# Covering a Greasy Strand with a Polar Rim: A Minibinder on a Cupin Domain

How does a small helical protein hold on to a strand whose exposed side chains are mostly greasy, but whose edges carry charge and hydrogen-bonding groups? The target is a cupin type-2 domain-containing protein from Chromatiaceae, and the binder is a 93-residue minibinder. Everything here is computed: structures and changes in binding alike are predictions, and nothing was measured.

Target sequence: MQIEHWHSDHDGPLSELALRHKLERRGYKVSRYVYSPGMFFPAHDHADDKIDAILSGCFRITMQGQEAVLEAGDFVVVPKHVMHTAEVVGDEPVVCFDAVRAS

Starting design: GRLRELARELDALIEEKGGARAARRIWERIKAWIHAGVIRLSDEARRRVDEVDEEARRRGDPIAAVRFVLGLLTDPQFQAALEQLKRSLRRLP

Structure prediction before any mutation:
Amino acid sequence: MQIEHWHSDHDGPLSELALRHKLERRGYKVSRYVYSPGMFFPAHDHADDKIDAILSGCFRITMQGQEAVLEAGDFVVVPKHVMHTAEVVGDEPVVCFDAVRAS
Amino acid sequence: GRLRELARELDALIEEKGGARAARRIWERIKAWIHAGVIRLSDEARRRVDEVDEEARRRGDPIAAVRFVLGLLTDPQFQAALEQLKRSLRRLP
């Protein structure tokens, strides 16, 4: 599972604007979502490569027999056609960006 | 089959748990699943979902929208999603 972490020393303070800007500079079309505690996404896949980038909350991703809990500043790469699950864990909502390569 | 049974159980739970309030919680989950690709719909069905969503927002009550989407779910792959919705409703006070 390919995960990138935000590094304030190099990226500056984490913020919604900074996170969106970094993804857009990499050529992604970015959409913002807020998921309530307990939200669960059953196993599914997508036709396009995707990045989930976490602004706040804790988001558990399972993919290819691996599990990771993503936190603020974490980016996970979800390759096209790879089955995965997601779940909001803890008592805080997840605020995240769904980034898909712009055509 | 099991999906029709789950849809009937969900409809009954929505009514038991306060109707409009329960339907709003379920509708937000359904929309998130459509956006995430958990529920895959044709382009036409997605347009219909947008129309029923707009009406639900205007009325303040998404029961008709929830029932519309539940009627579209015929593939066994959605059984886990419907079970999760049922569990979520049972946890409402």
């Amino acid at each position: 599972m390919q995960i990138e972490h935000w590094h304030s020393d190099h990226d500056g303070p984490l913020s919604e604007l900074a996170l969106r800007h970094k993804l857009e500079r990499r050529g992604y079309k970015v959409s913002r979502y807020v998921y309530s505690p307990g939200m669960f996404f059953p196993a599914h896949d997508h036709a396009d490569d995707k990045i989930d980038a976490i602004l706040s909350g804790c988001f558990r991703i399972t993919m290819q027999g691996q599990e990771a809990v993503l936190e603020a500043g974490d980016f996970v790469v979800v390759p096209k056609h790879v089955m995965h699950t997601a779940e909001v864990v803890g008592d805080e909502p997840v605020v995240c960006f769904d980034a898909v390569r712009a055509s | 089959g099991r999906l029709r049974e789950l849809a009937r159980e969900l409809d009954a739970l929505i009514e038991e748990k306060g109707g409009a309030r329960a339907a709003r919680r379920i509708w937000e989950r359904i929309k998130a699943w459509i956006h995430a690709g958990v529920i895959r719909l044709s382009d036409e069905a997605r347009r219909r979902v947008d129309e029923v969503d707009e009406e639900a927002r205007r009325r303040g009550d998404p029961i008709a929208a929830v029932r519309f989407v539940l009627g579209l779910l015929t593939d066994p792959q959605f059984q886990a999603a419907l079970e999760q919705l049922k569990r979520s409703l049972r946890r409402l006070p």

The target's M39, F40, F41 and P42 form the greasy stretch. Around it lie Y33 and Y35, which offer both an aromatic ring and a hydroxyl, and the polar or charged H44, D45, H46, K50 and D98. The starting design lays helix 2 over this site. Its A32 and W33 cover the greasy stretch, H35 rests on Y33, and the loop that follows brings V38 to F41, P42 and H44, and R40 to D45 in a salt bridge. From helix 5, Q84 reaches F40. Each variant below changes the best design so far.

## The turn after helix 2, and the edge of helix 5

What happens if the turn gains a single methyl group, G37→A? The binder's G37 sits just where helix 2 gives way to the loop, making only slight contact with the target's H44 and D45. Predicted affinity falls sharply, and the starting design stays the best. The model finds no placement it trusts for A37, so new contacts can't be read. Glycine is the smallest and most flexible residue, and this tight turn may need that.

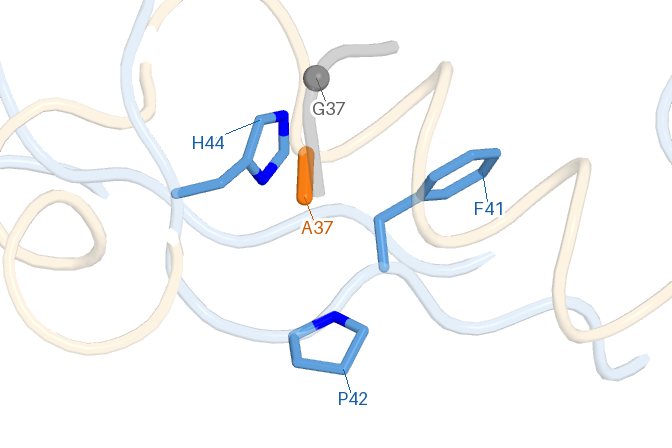
G37→A, with the variant laid onto the earlier design's pose, near the target's F41, P42 and H44; the old side chain is gray, the new one orange and the target blue. The close-ups each come from a single predicted structure, whose polar contacts are dashed; the discussion ignores those that don't recur across predictions.

On helix 5, Q84 lies against the target's F40. What does a smaller, purely greasy side chain do there, in Q84→V? Predicted affinity is essentially unchanged, and the mutation is not carried forward. V84 loses F40 and only grazes P42. The modest contact it gives up was probably worth little.

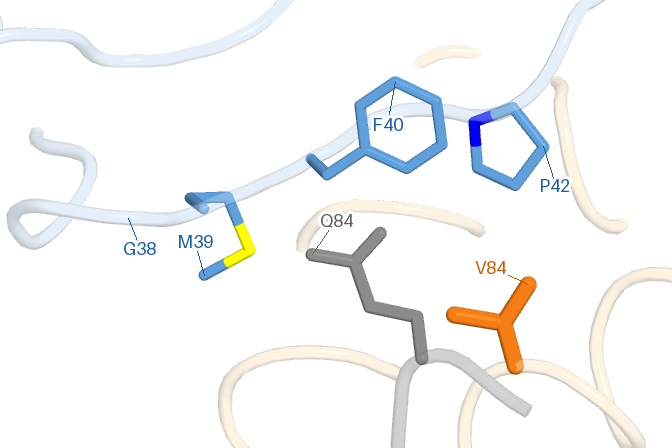
Q84→V near the target's G38, M39, F40 and P42.

## The face of helix 2

R29 stretches its long, charged side chain over the target's M39. What if it becomes short and neutral, R29→T? This variant is predicted to stabilize the complex by a large margin, and it becomes the best design so far. T29 still touches M39, while its neighbors gain: E28 also reaches M39, W33 now covers F40, and H35 hydrogen-bonds to Y33. A likely reason is that a smaller, uncharged residue suits greasy M39 and leaves room for the residues around it.

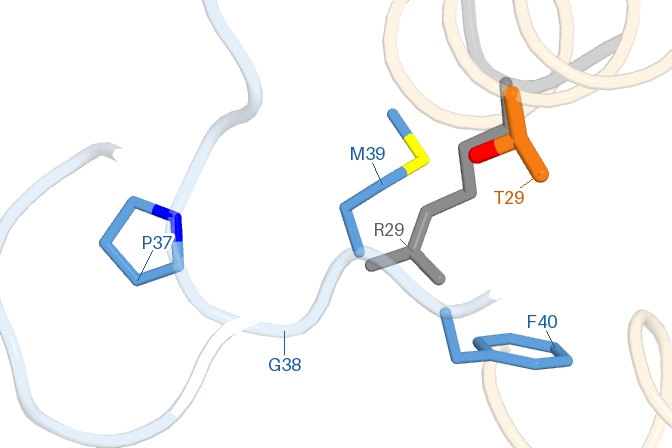
R29→T near the target's P37, G38, M39 and F40.

Next come three mutations on helix 2 at once: R25→L, A32→P and H35→A. R25 only brushes the target's P37, A32 nestles among Y35, M39 and F41, and H35 rests on Y33 while hydrogen-bonding to Y33 and D98. How does the trio fare? It is predicted to destabilize the complex severely, and the best design stands. P32 keeps all of A32's contacts and A35 still touches Y33, but the hydrogen bonds of H35 vanish, as does one from E28 to S36. Proline tends to disrupt a helix, which may matter here, though the trio can't be untangled.

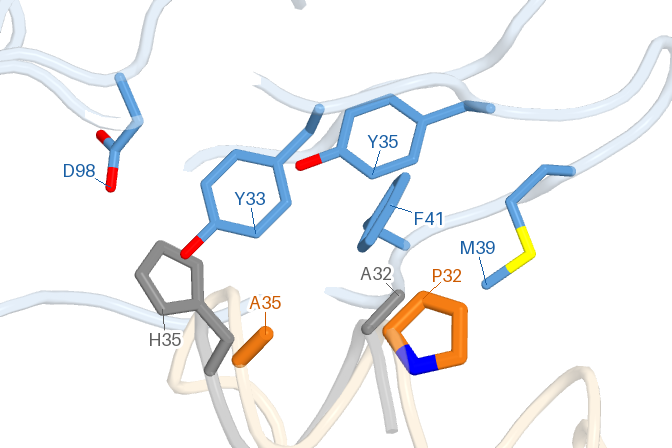
A32→P and H35→A near the target's Y33, Y35, M39, F41 and D98.

How much do H35's hydrogen bonds matter by themselves? H35→V removes them, putting a greasy side chain where histidine contacted Y33 and D98. Predicted affinity barely moves, so histidine is kept. V35 still lies against Y33. Contact with the tyrosine ring may make up for the lost polar bonds.

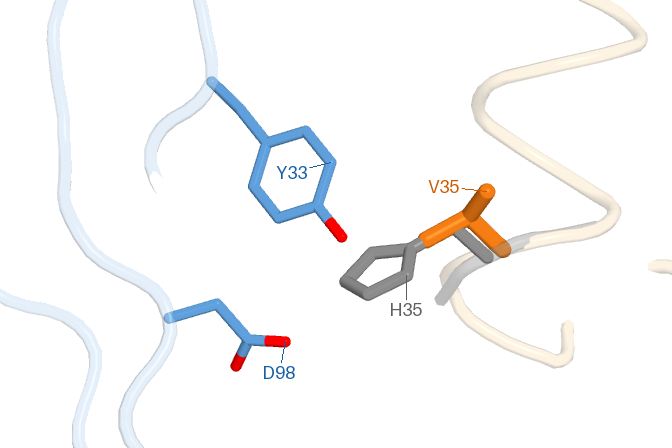
H35→V near the target's Y33 and D98.

## The greasy stretch and its polar rim

Three mutations now arrive together: W33→F, A36→Q and R40→K. W33 covers F40, F41 and P42 and hydrogen-bonds to the backbone of F40; A36 touches F41; R40 holds D45 by a salt bridge and a hydrogen bond to its backbone. Does the set help? Predicted affinity rises, and the triple variant becomes the best design so far. F33 keeps F41 and P42 but gives up F40, and K40 preserves both of arginine's interactions. The clearest gain is at Q36, whose side chain hydrogen-bonds to Y35 and K50 and whose backbone bonds to H44. A polar side chain seems to suit this rim, but no variant tests the three mutations apart.

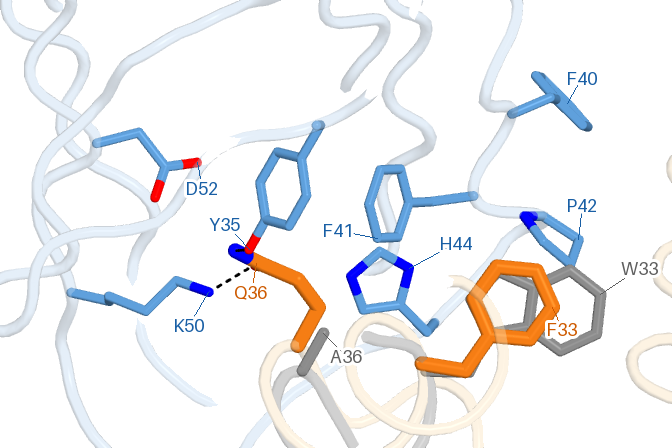
A36→Q and W33→F near the target's Y35, F40, F41, P42, H44, K50 and D52.

Can the greasy contact be enlarged from two sides, with A32→F and Q84→L? A32 sits against Y35, M39 and F41, and Q84 against F40 and P42. Predicted affinity falls steeply, and the previous design is retained. The whole binder shifts: F32 touches Y35, F41 and H44 but not M39, L84 merely skims P42, and Q36 loses its contacts with Y35 and F41. The large ring at position 32 may push the helix out of place, although L84 could share the blame.

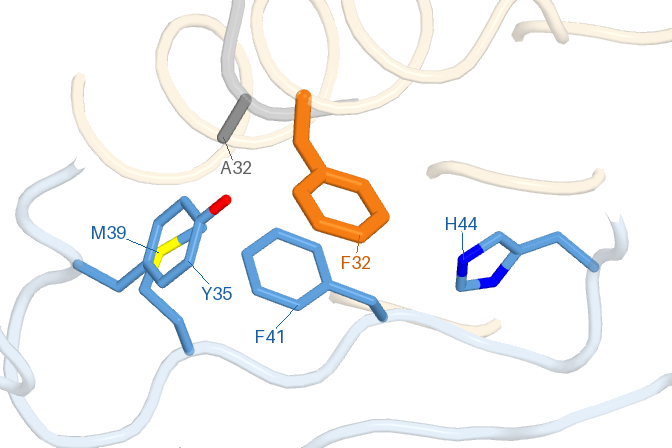
A32→F near the target's Y35, M39, F41 and H44.

What if charge is placed at both ends of the interface, H35→R and Q84→E? H35 rests on Y33, and Q84 on F40 and P42. The pair is predicted to destabilize the complex badly and is dropped. Neither new side chain gets a trustworthy placement, so the contacts explain nothing, and the pair alone can't show which mutation is responsible.

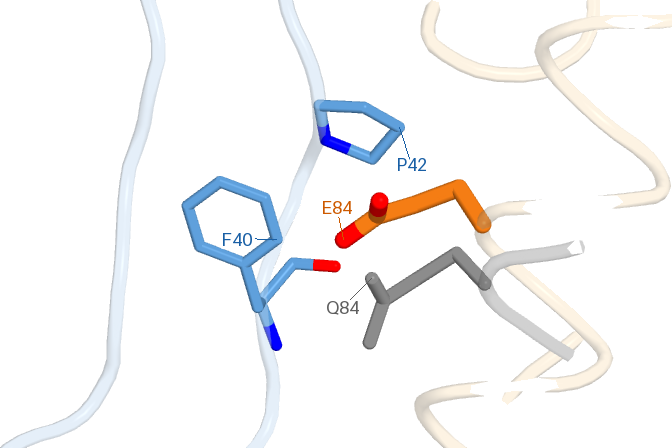
Q84→E, with the variant laid onto the earlier design's pose, near the target's F40 and P42.

Q36 hydrogen-bonds to Y35 and K50, rests on Y35 and F41, and bonds to H44 through its backbone. Would another polar residue, in Q36→H, do the same work? Predicted affinity drops by a large amount, and glutamine stays. H36 keeps the hydrogen bond to Y35 and the contact with F41, and adds D98, but it loses K50 and the backbone bond to H44. Being polar is evidently not enough; the histidine ring probably can't match the reach of glutamine's flexible chain.

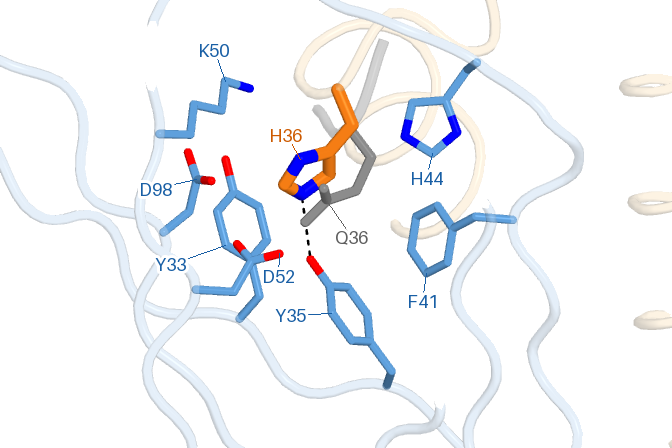
Q36→H near the target's Y33, Y35, F41, H44, K50, D52 and D98.

## The loop, and back to helix 2

V38, in the loop, covers F41, P42 and H44. F78, on helix 5, has no steady contact with the target. What do two isoleucines do, in V38→I and F78→I? The pair is predicted to weaken binding greatly, and neither is kept. I38 retains all three contacts, yet its surroundings rearrange: Q36 turns toward H46 and loses its backbone bond to H44, and K40 loses its bond to the backbone of D45. The extra bulk at 38 may disturb the loop, while F78 might matter to the binder's own fold.

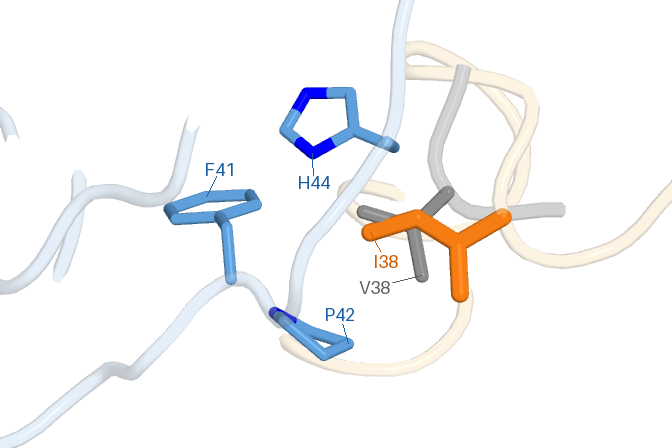
V38→I, from the variant that also carries F78→I, near the target's F41, P42 and H44.

Is arginine at position 35 tolerated when nothing else changes? H35→R replaces the histidine that rests on the target's Y33. Predicted affinity again falls far, and histidine remains. R35 has no reliable placement. This mutation is enough to account for the earlier loss when it was paired with Q84→E. A long, charged chain probably fits poorly where histidine and valine both lie on a tyrosine ring.

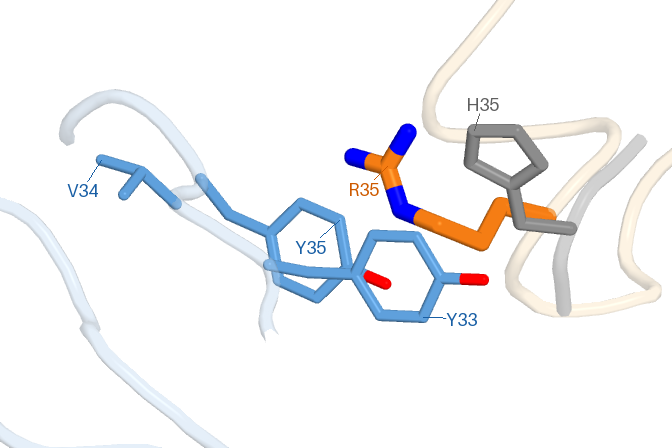
H35→R, with the variant laid onto the earlier design's pose, near the target's Y33, V34 and Y35.

And V38→I without its partner, again over F41, P42 and H44? It is predicted to destabilize the complex, though less severely than the pair did, and valine is kept. I38 makes the same three contacts, and the same polar bonds shift around Q36 and K40. One extra carbon seems to be enough to unsettle the loop, and the larger loss with F78→I suggests that the second mutation adds a cost.

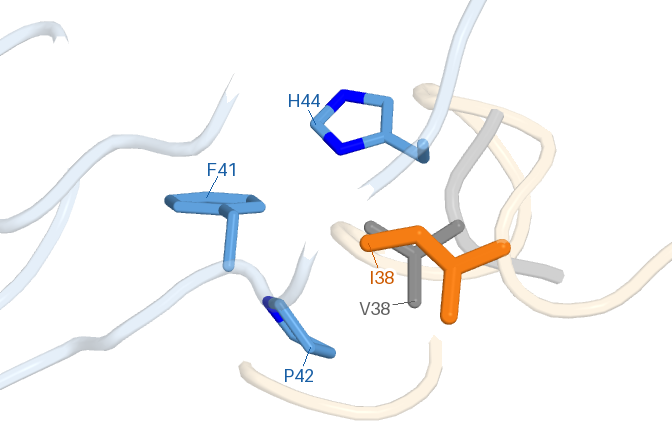
V38→I as a single mutation near the target's F41, P42 and H44.

A32 is a small residue amid Y35, M39 and F41. What does a negative charge do there, in A32→D? Predicted affinity collapses, and alanine stays. No dependable pose emerges for D32. Burying a charge against mostly greasy neighbors is costly, which is the likely reason.

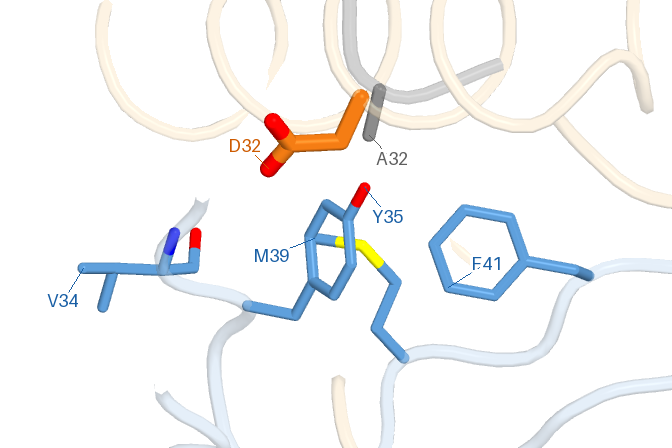
A32→D, with the variant laid onto the earlier design's pose, near the target's V34, Y35, M39 and F41.

Now H35→N and K40→L change together. H35 lies on Y33, and K40 grips D45 through a salt bridge and a bond to its backbone. How does the pair do? It is predicted to be far less stable in complex, and the best design is unchanged. Neither new side chain is placed with confidence. Leucine can't form a salt bridge with D45, a plausible part of the loss, but asparagine's share is unknown.

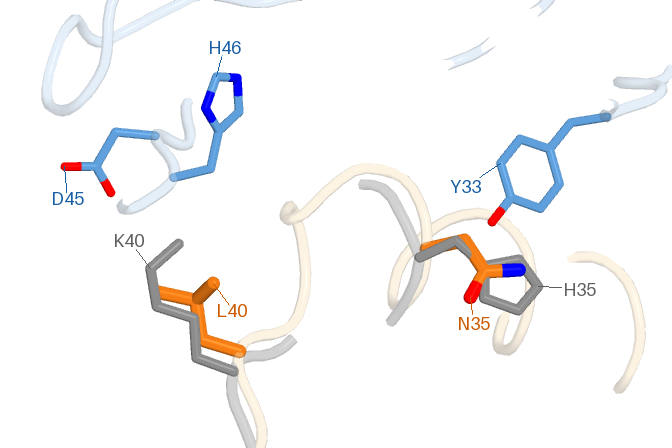
H35→N and K40→L, with the variant laid onto the earlier design's pose, near the target's Y33, D45 and H46.

Another trio: F33→K, K40→P and A80→V. F33 covers F41 and P42, K40 holds D45, and A80 on helix 5 just meets P42. What follows? A large fall in predicted affinity, with nothing carried forward and no trustworthy positions for the new residues. The trio trades a greasy ring for a charge and removes the charge that pairs with D45; either could hurt, and this variant can't say which does.

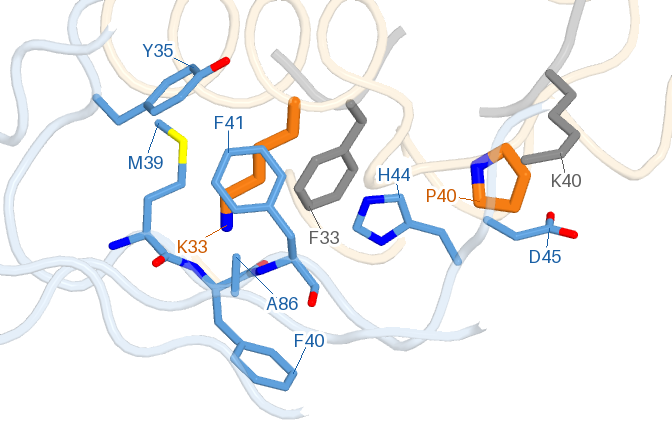
F33→K and K40→P, with the variant laid onto the earlier design's pose, near the target's Y35, M39, F40, F41, H44, D45 and A86.

## Helix 5 beside the greasy stretch

Q84 rests on F40 and P42. What if it shrinks to a small polar residue, Q84→S? Predicted affinity stays about level, and glutamine is kept. S84 hydrogen-bonds to the backbone of F40 instead. F33 gains F40 but loses P42, while Q36 loses its contact with Y35's ring and its backbone bond to H44. These gains and losses may simply offset each other.

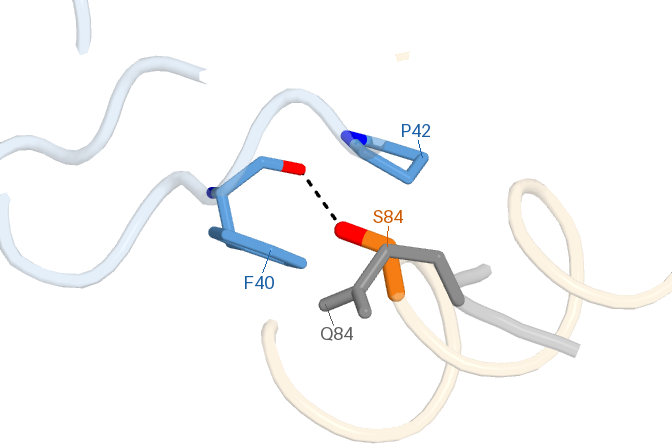
Q84→S near the target's F40 and P42.

Consider Q84→E, this time with L3→P on helix 1, where L3 has no steady contact with the target. Q84 itself touches F40 and P42. Does the pair help? Yes: it is predicted to stabilize the complex, and it becomes the best design so far. E84 keeps both contacts, P3 still touches nothing on the target, and F33 regains F40. That added contact may contribute, but the contacts don't show how either mutation would bring it about, and the two are never separated.

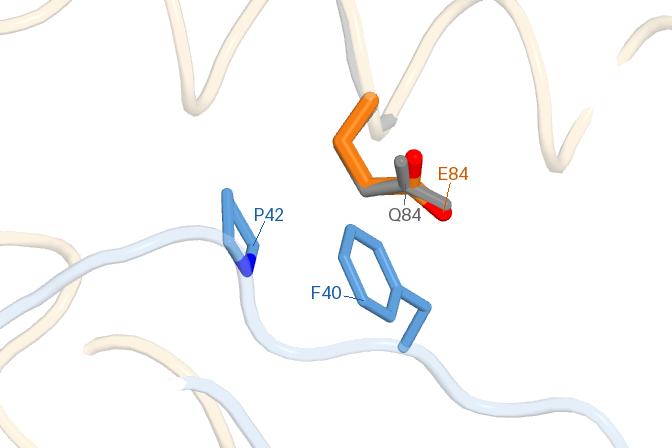
Q84→E near the target's F40 and P42.

With E84 in place, F33 spans F40, F41 and P42, and E84 lies on F40 and P42. What does the double mutation F33→R and E84→L do? Predicted affinity plunges, and the best design holds. Neither residue is placed reliably. Arginine swaps an aromatic ring for a charged chain over the greasiest part of the site, a probable cause, though leucine may contribute.

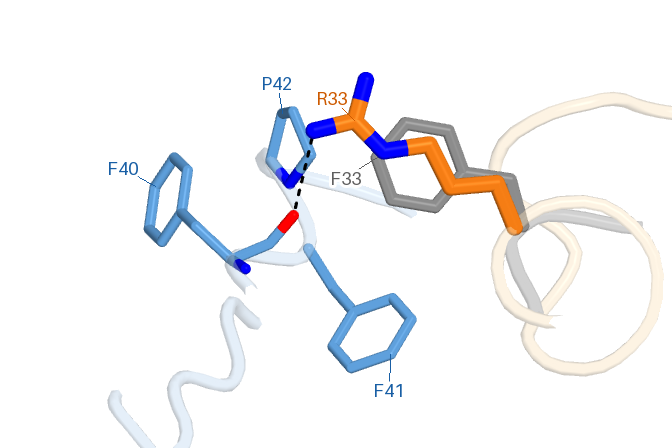
F33→R near the target's F40, F41 and P42.

Q36→L comes with A80→H and A81→E on helix 5. Q36 bonds to Y35, K50 and H44; A80 scarcely meets P42, and A81 touches nothing on the target. How does this trio fare? It is predicted to destabilize the complex strongly, and it is set aside. L36 keeps only F41, while A32 loses M39 and F33 loses F40. Leucine's side chain can't hydrogen-bond, which probably hurts at this rim, but the helix 5 mutations aren't ruled out.

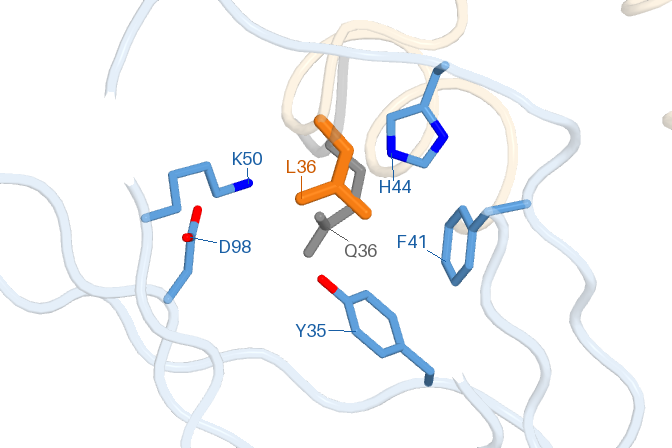
Q36→L near the target's Y35, F41, H44, K50 and D98.

The best design overall is therefore the one that gained L3→P and Q84→E, on top of R29→T, W33→F, A36→Q and R40→K. Its predicted affinity is far above that of the starting design.

Final design: GRPRELARELDALIEEKGGARAARRIWETIKAFIHQGVIKLSDEARRRVDEVDEEARRRGDPIAAVRFVLGLLTDPQFQAALEELKRSLRRLP

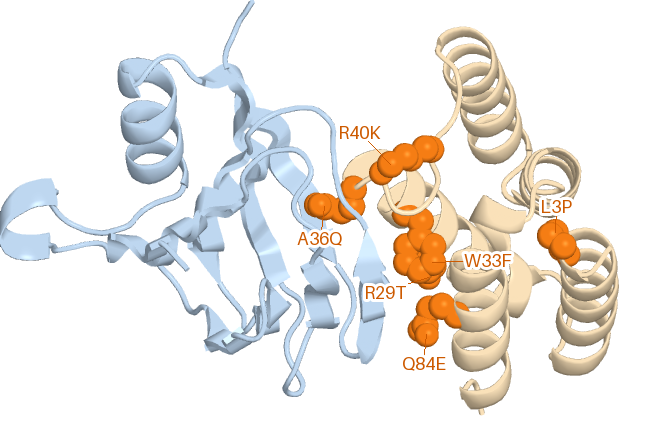
The whole final complex, with the target in pale blue, the binder in pale orange, and the side chains that differ from the start as orange spheres.

## What this target wants from a binder

The predictions favor a helix that lays an aromatic residue at position 33 over the target's F40, F41 and P42. Tryptophan and phenylalanine both appear in good designs, while lysine and arginine appear only in variants that lose badly, always with other mutations. Beside it, position 32 favors small alanine among Y35, M39 and F41: aspartate alone is very costly, and proline and phenylalanine fail in company. At position 29, near M39, short, neutral threonine is much preferred to arginine.

The rim asks for more specific chemistry. Position 36 favors glutamine, which reaches Y35 and K50; histidine alone does far worse, and leucine fails within a trio. Position 35 should rest on Y33, as histidine or valine does, and avoid arginine. Position 40 favors a positive charge facing D45, from arginine or lysine, though the losses with leucine and proline there came in combinations.

The turn is the least forgiving part: the predictions favor glycine at 37 and valine at 38, where even one added carbon costs affinity. Position 84 is more tolerant. Valine, serine and glutamine are predicted to do about equally well, glutamate appears in the best design without its own effect being isolated, and leucine appears only in losing pairs. In short, the predictions favor a greasy, compact center, reaching polar groups at the edge, a positive charge near D45, and no added bulk in the turn.